Scientist: The target is a DUF4404 family protein from an Actinomycetes bacterium, possibly just one domain of it, and the binder is a nanobody.

The target sequence is MPDDLEMLLERIRALIDANAEGAGLPRREVEPTLTEGYARALELDAECLRLEHRIDRLTMEIAAGHEVPAGKLSGLLRRLHETEQRGIQLRSLLAPLRELVAKAA

The starting nanobody is EVQLVESGGGVVQPGGSLRLSCVASRIDVGSTMMAWYRQTPGNQRDWLATILGVGLTFYADSVKGRFTVSRDNAKNTVYLQMNSLRPEDTALYYCRDRKYHYWGQGTLVTVSS

Computed backbone of the complex, before any changes:
């Protein structure tokens, strides 16, 4: 199953590369791509918040002396950092694309 | 409002050690998930280590065995002990509060021969 975020990242890279090669920016494709990109970045932010809340709840359970399944905390932390890194990566590409659109206007 | 101030960065030779400090205000580091990140040239921020409110610690594979996160609750300070430093560890290092999502301003570490 293809990763929708990876496909989006590839689309953004292709648009940046095409503009650098002098092909210009097709605004019909660029503006919806920016909208999708920033919406996805907000979704990644929301997922990070949900993961942080889950980790906080498990931390409170451990502090209260409750058993927590082996590896659950490390799995959640890995997901948190992966999700966060994807958001950072996405925004690092969206900003230059947004600037290209602003210059073309 | 939370403030995080990193310090302890500097220039070291490969194989050297540094200890970074992150002094927090208006947040209790002893009850909050705190983490260290670094940003290399090329503008990408990488997670390094996390310490949970209960004291459990977690590390990225790239630094496991070389870096140790710890804290001193009385000083409201989180530390990153960095050993066996390599040129690729050259970066701006940040601490982060994961409850209110504040960042510090960073402290620069340069590992050069």
């Amino acid at each position: 199953m293809p990763d929708d975020l990876e496909m989006l990242l590839e689309r953004i890279r292709a648009l940046i590369d095409a503009n650098a090669e002098g092909a210009g920016l097709p605004r019909r494709e660029v503006e919806p791509t920016l909208t999708e990109g920033y919406a996805r970045a907000l979704e990644l932010d929301a997922e990070c918040l949900r993961l942080e809340h889950r980790i906080d709840r498990l931390t409170m359970e451990i502090a209260a002396g409750h058993e927590v399944p082996a590896g659950k905390l490390s799995g959640l932390l890995r997901r948190l950092h992966e999700t966060e890194q994807r958001g950072i990566q996405l925004r690092s590409l969206l900003a230059p694309l947004r600037e290209l659109v602003a210059k073309a206007a | 409002e939370v403030q995080l101030v990193e310090s302890g960065g500097g220039v070291v030779q490969p194989g050297g050690s540094l200890r970074l400090s992150c002094v927090a205000s208006r947040i209790d580091v002893g009850s909050t998930m705190m983490a260290w990140y670094r940003q290399t040239p090329g503008n990408q921020r990488d997670w390094l280590a996390t310490i949970l409110g209960v004291g459990l610690t977690f590390y990225a594979d790239s630094v496991k065995g070389r870096f140790t996160v710890s804290r001193d609750n009385a000083k409201n300070t989180v530390y990153l002990q960095m050993n066996s430093l390599r040129p690729e560890d050259t970066a701006l290092y940040y601490c982060r509060d994961r409850k209110y999502h504040y960042w510090g301003q960073g402290t620069l570490v340069t590992v050069s021969s």

What is the site like?

Colleague: It is a helical surface mixing hydrophobic side chains, such as I55, L73 and L77, with polar ones, such as E52, H81 and E84. Numbering is sequential along each chain, not by an antibody scheme. Every structure and outcome here is a prediction, with no affinity measurement behind it.

Scientist: Take M to L at position 33 in the binder's CDR1, with L to F at position 52 in CDR2. M33 rests against target E52 and I55, and L52 against target L73. What happens?

Colleague: The pair is predicted to diminish binding sharply, leaving no reliable pose. A branched leucine or a bulky ring may fit poorly against the helices, and either could be responsible.

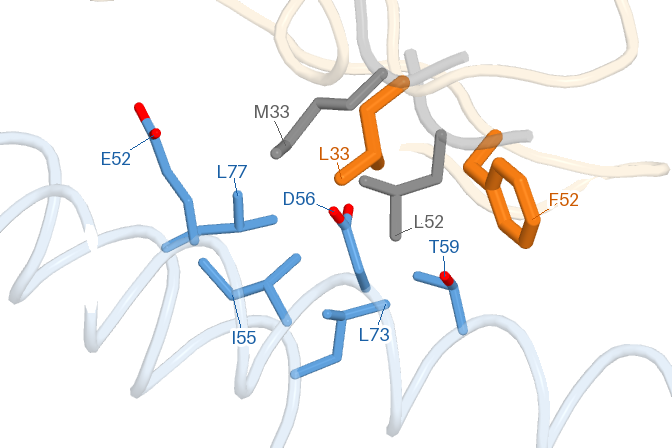
Binder M to L at position 33 and L to F at position 52 near target E52, I55 and L73, with old side chains gray, new ones orange and target residues blue. In every panel, a dashed line is a polar contact in that particular model; the discussion ignores those that don't recur across predictions.

Scientist: What about F to L at position 58 and R to N at position 98? F58 touches target S74 and L77, while R98, in CDR3, forms salt bridges with E52 and E84 and contacts L80.

Colleague: Binding is expected to stay about level, so the starting design remains. L58 meets target L77 and R78, and N98 only grazes E52. Extra hydrophobic contacts from binder M33 and L52 may offset the missing salt bridges.

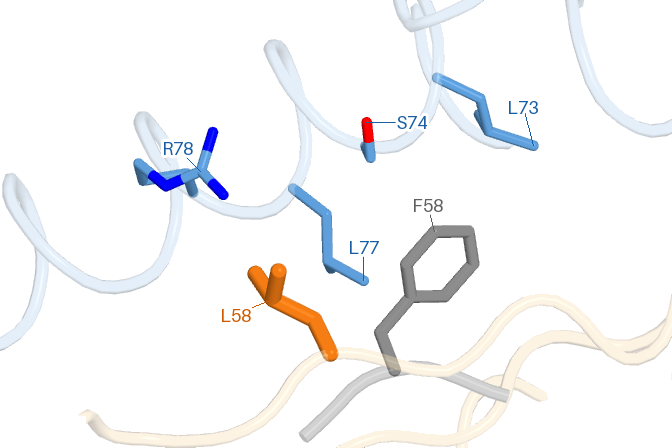
Binder F to L at position 58, with target S74, L77 and R78.

Scientist: Next is V to L at position 54, with R to S at position 98. V54 sits against target T59, I62 and A63, and R98 bridges the two glutamates.

Colleague: That is a large predicted loss, with no dependable placement. Since the asparagine variant manages without those bridges, lost charge alone seems an incomplete explanation.

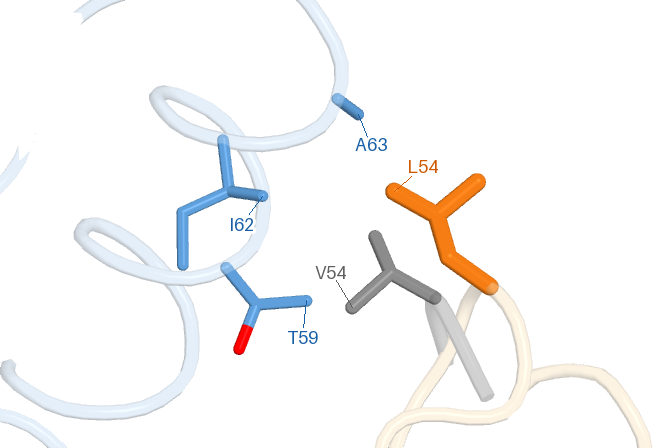
Binder V to L at position 54, with target T59, I62 and A63.

Scientist: Binder T50 hydrogen-bonds to target H81. How does T to L at position 50 fare, with R to P at position 98?

Colleague: This variant is predicted to bind far more weakly, and its pose is uncertain. Leucine cannot make that hydrogen bond, and proline may distort CDR3.

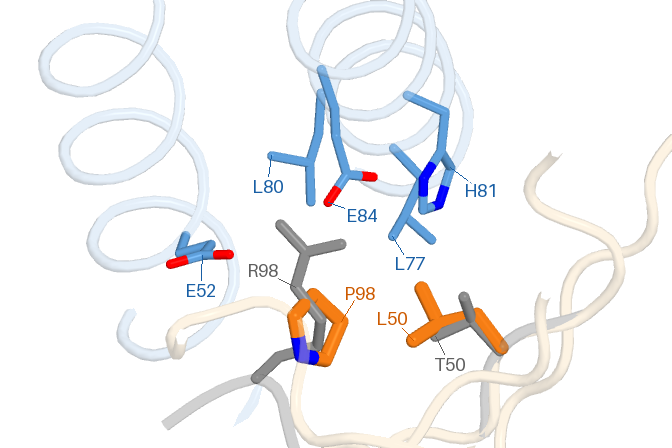
Binder T to L at position 50 and R to P at position 98, overlaid on the earlier pose near target E52, H81 and E84.

Scientist: And L to K at position 52, with G to P at position 53? L52 contacts target L73, and G53 just brushes T59.

Colleague: They are expected to hurt badly, and no clear complex emerges. Lysine brings charge to a hydrophobic patch, while proline restricts the backbone; either could disrupt CDR2.

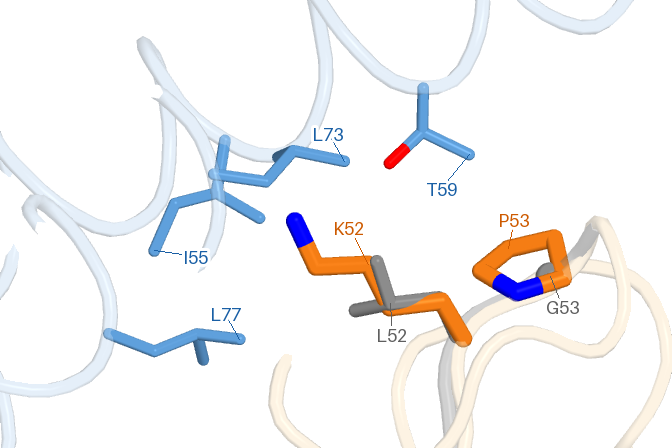
Binder L to K at position 52 and G to P at position 53, overlaid on the earlier pose near target T59 and L73.

Scientist: Binder L56 only skims target I62 and L73. What of L to V at position 56, with R to A at position 98?

Colleague: Affinity is expected to fall steeply, with no trustworthy pose. Both side chains shrink, plausibly leaving too little contact with the target.

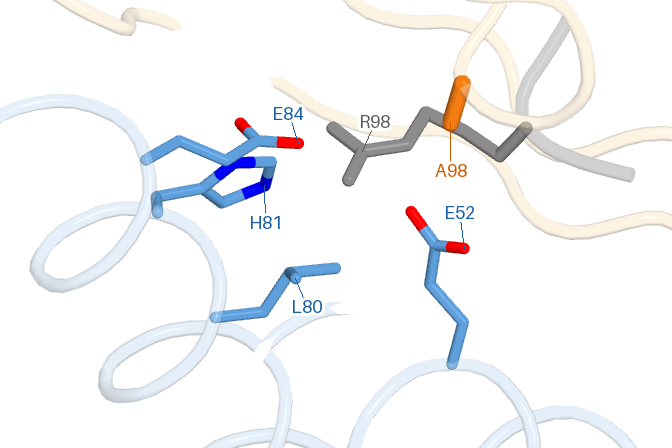
Binder R to A at position 98, with target E52, L80 and E84.

Scientist: Now consider L to R at position 52 and L to Y at position 56, both leucines lying by target L73.

Colleague: A large loss is predicted, without a settled pose. As with lysine, a charge at position 52 may suit the hydrophobic surface poorly, though tyrosine could contribute.

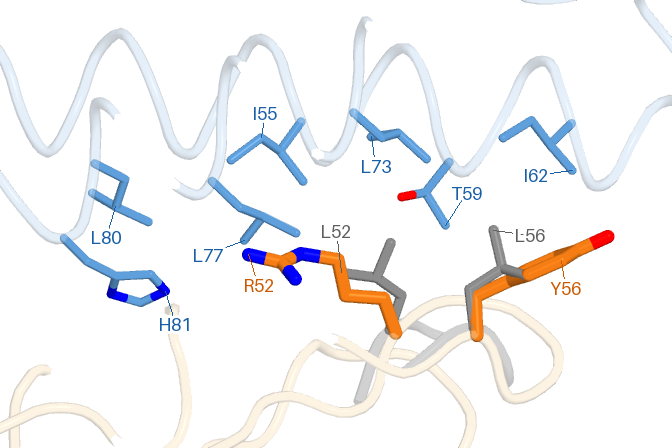
Binder L to R at position 52 and L to Y at position 56, overlaid on the earlier pose near target I62, L73 and L77.

Scientist: How about T to F at position 50 and H to W at position 101? T50 hydrogen-bonds to target H81, and H101, in CDR3, to target E52.

Colleague: Together they are predicted to diminish binding greatly, and the nanobody finds no convincing position. Larger rings replace two hydrogen-bonding residues, so crowding and lost polar contacts are both possible.

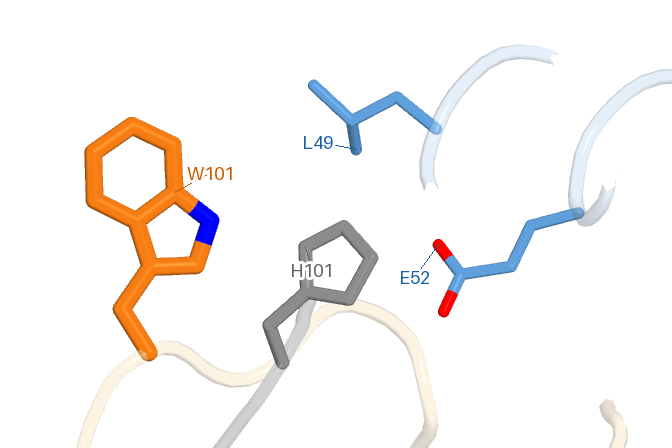
Binder H to W at position 101, overlaid on the earlier pose near target L49 and E52.

Scientist: Suppose we take M to N at position 33 and R to Y at position 98, where both original residues touch target E52.

Colleague: Much weaker binding is predicted, with the pose unresolved. Asparagine may be too short and polar to replace methionine against target I55, but its effect cannot be separated from tyrosine's.

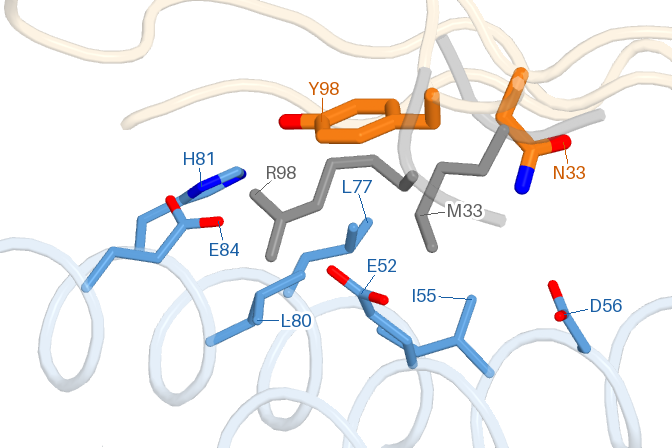
Binder M to N at position 33 and R to Y at position 98, with target E52, I55 and E84.

Scientist: What about G to S at position 53 and V to I at position 54, the residues beside target T59?

Colleague: These are expected to enhance affinity, and both carry forward in the best design so far. S53 still only brushes target T59, while I54 contacts T59 and I62 but no longer A63. The contacts don't explain the gain.

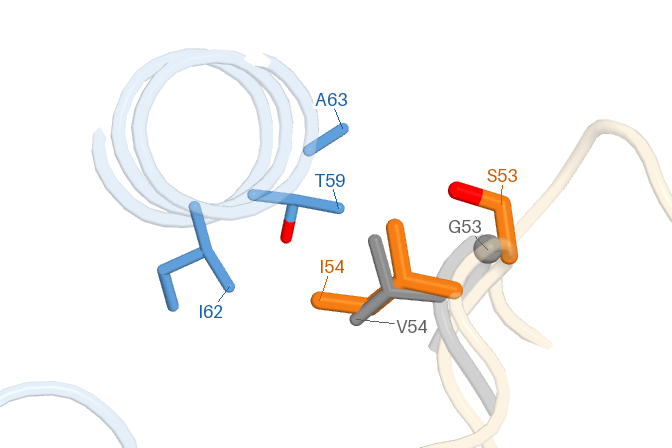
Binder G to S at position 53 and V to I at position 54, with target T59, I62 and A63.

Scientist: On that design, M33 touches target I55, and R98 still bridges E52 and E84. What follows from M to A at position 33 and R to K at position 98?

Colleague: The pair is expected to reduce affinity severely, leaving no credible pose. Lysine keeps the charge, so the trouble may be its different shape or the loss of methionine's hydrophobic reach.

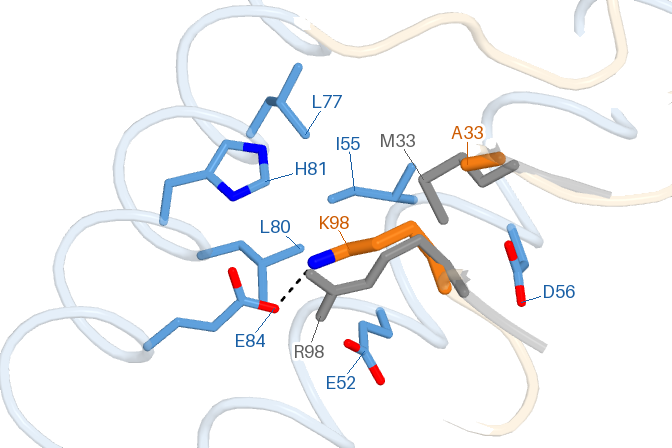
Binder M to A at position 33 and R to K at position 98, with target E52, I55 and E84.

Scientist: Then there is L to F at position 56 with F to I at position 58. L56 grazes target L73, and F58 covers L73, S74 and L77.

Colleague: This is predicted to boost binding and becomes the best design so far. F56 now covers those three target residues, I58 meets S74, L77 and R78, and binder L52 gains target I55. Fuller hydrophobic coverage probably outweighs binder K64 coming close to the similarly charged target R78.

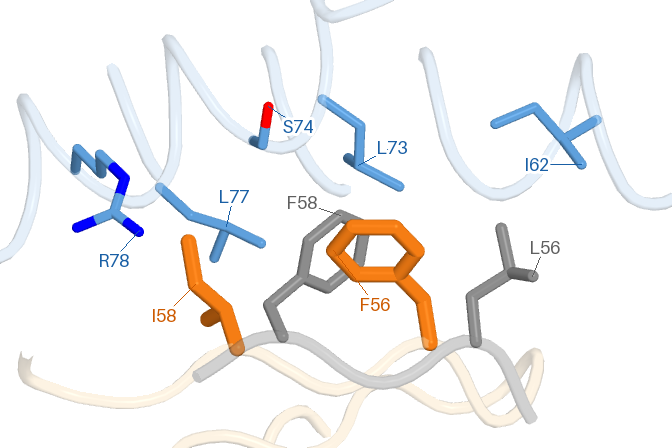
Binder L to F at position 56 and F to I at position 58, with target L73, S74, L77 and R78.

Scientist: In CDR3, R96 forms a salt bridge with target E84, and R98 with E52 and E84. How do R to K at position 96 and R to W at position 98 do?

Colleague: They bring a predicted gain, and both join the best design so far. K96 keeps its bridge, W98 lies against target E52, L80, H81 and E84, and binder M33 gains target L77. Broad ring packing may more than replace arginine's bridges, though neither edit is seen alone.

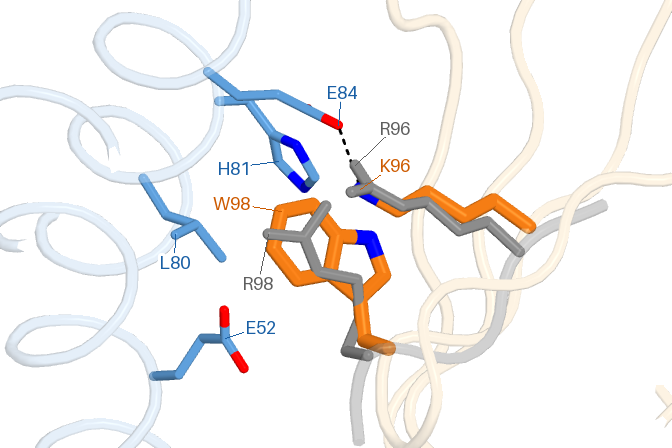
Binder R to K at position 96 and R to W at position 98, with target E52, L80, H81 and E84.

Scientist: What of T to I at position 32 and I to F at position 58? T32, in CDR1, has no lasting target contact, while I58 touches S74, L77 and R78.

Colleague: Predicted binding is essentially unchanged, so neither is kept. I32 makes no steady contact either, and F58 meets the same three residues, which may explain the tie. A salt bridge from binder D61 to target R78 disappears.

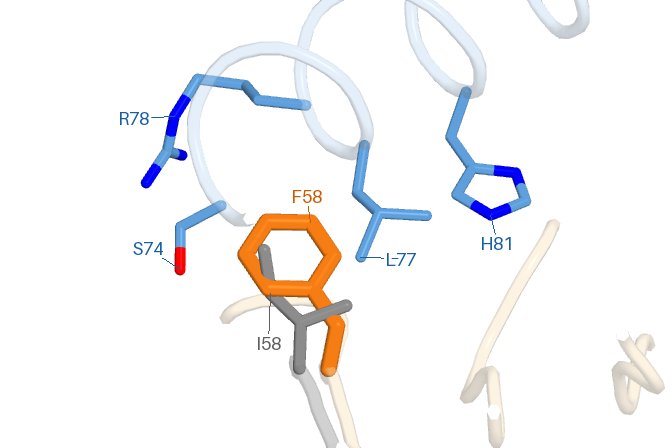
Binder I to F at position 58, with target S74, L77 and R78.

Scientist: And I to F at position 58 with W to Y at position 98, where W98 spans target E52, L80, H81 and E84?

Colleague: That variant is predicted to bind more weakly. F58 trades target R78 for L73, and Y98 gains a hydrogen bond to E84 but loses L80 and H81. Since F58 seems tolerated in the previous variant, the smaller ring at position 98 is the likelier cause.

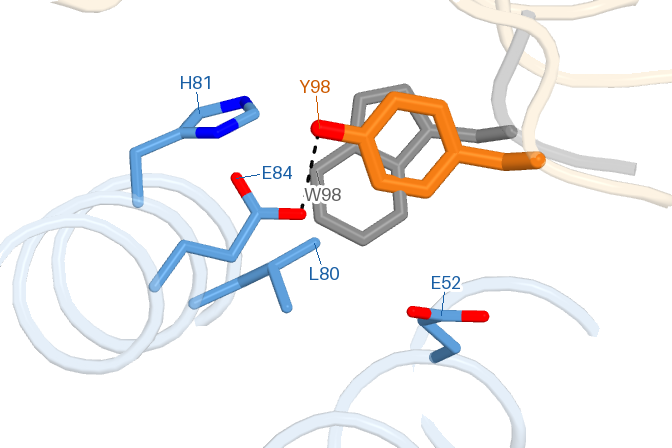
Binder W to Y at position 98, with target E52, L80, H81 and E84.

Scientist: Consider T to V at position 50 and L to F at position 52. T50 hydrogen-bonds to target H81, and L52 now touches I55, L73 and L77.

Colleague: These are expected to hurt greatly, with no reliable pose. Valine resembles threonine in shape but lacks its hydroxyl, and phenylalanine may overfill leucine's space.

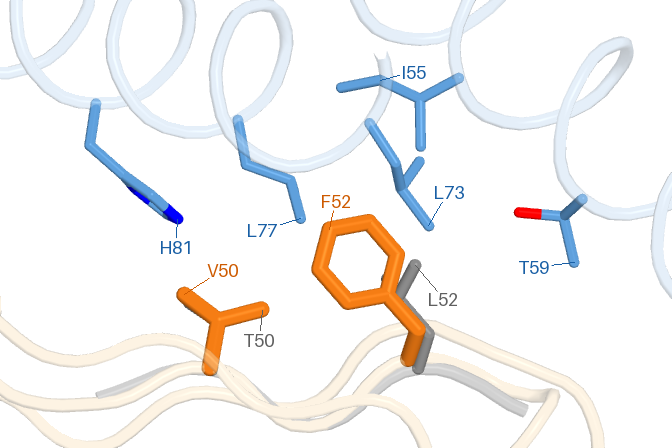
Binder T to V at position 50 and L to F at position 52, overlaid on the earlier pose near target I55, L77 and H81.

Scientist: What about L to P at position 52 and F to M at position 56, both packed against target L73 and L77?

Colleague: The predicted loss is large, and the placement is uncertain. Proline may bend CDR2, while methionine gives up the ring's flat packing surface.

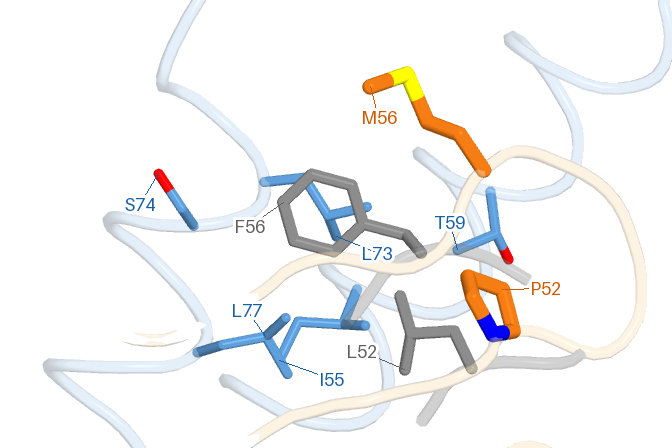
Binder L to P at position 52 and F to M at position 56, with target I55, L73 and L77.

Scientist: Which design is best overall?

Colleague: The one carrying S53, I54, F56, I58, K96 and W98. It is predicted to bind far more tightly than the start, with a confidently modelled interface.

Its sequence is EVQLVESGGGVVQPGGSLRLSCVASRIDVGSTMMAWYRQTPGNQRDWLATILSIGFTIYADSVKGRFTVSRDNAKNTVYLQMNSLRPEDTALYYCKDWKYHYWGQGTLVTVSS

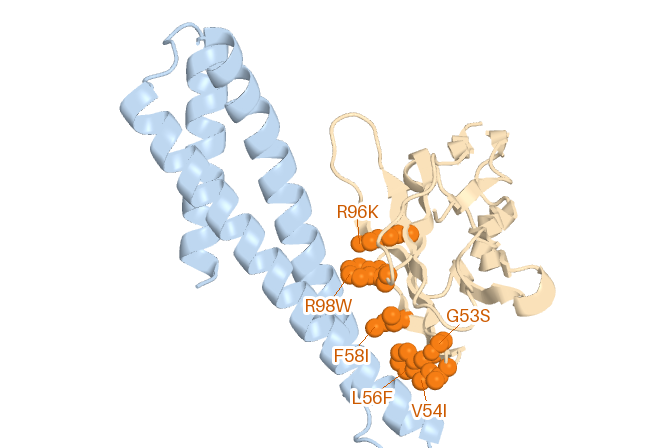
The final complex, with the target pale blue, the binder pale orange and side chains that differ from the start as orange spheres.

Scientist: So what does this target want from a binder?

Colleague: The predictions favor hydrophobic coverage beside a few polar anchors. Binder M33, L52 and F56, with isoleucine or phenylalanine at position 58, surround target L77, while I54 reaches T59 and I62. A broad tryptophan at position 98 covers target L80 and H81.

For anchors, binder T50 and W47 hydrogen-bond to target H81, Y37 to E84, and H101 to E52. A positive side chain at position 96 pairs with target E84, and binder D61 pairs with R78.

The predictions disfavor replacing binder M33 or T50, and putting charge, proline or an aromatic ring at position 52. Those warnings all come from paired edits, so each individual position's role remains an inference.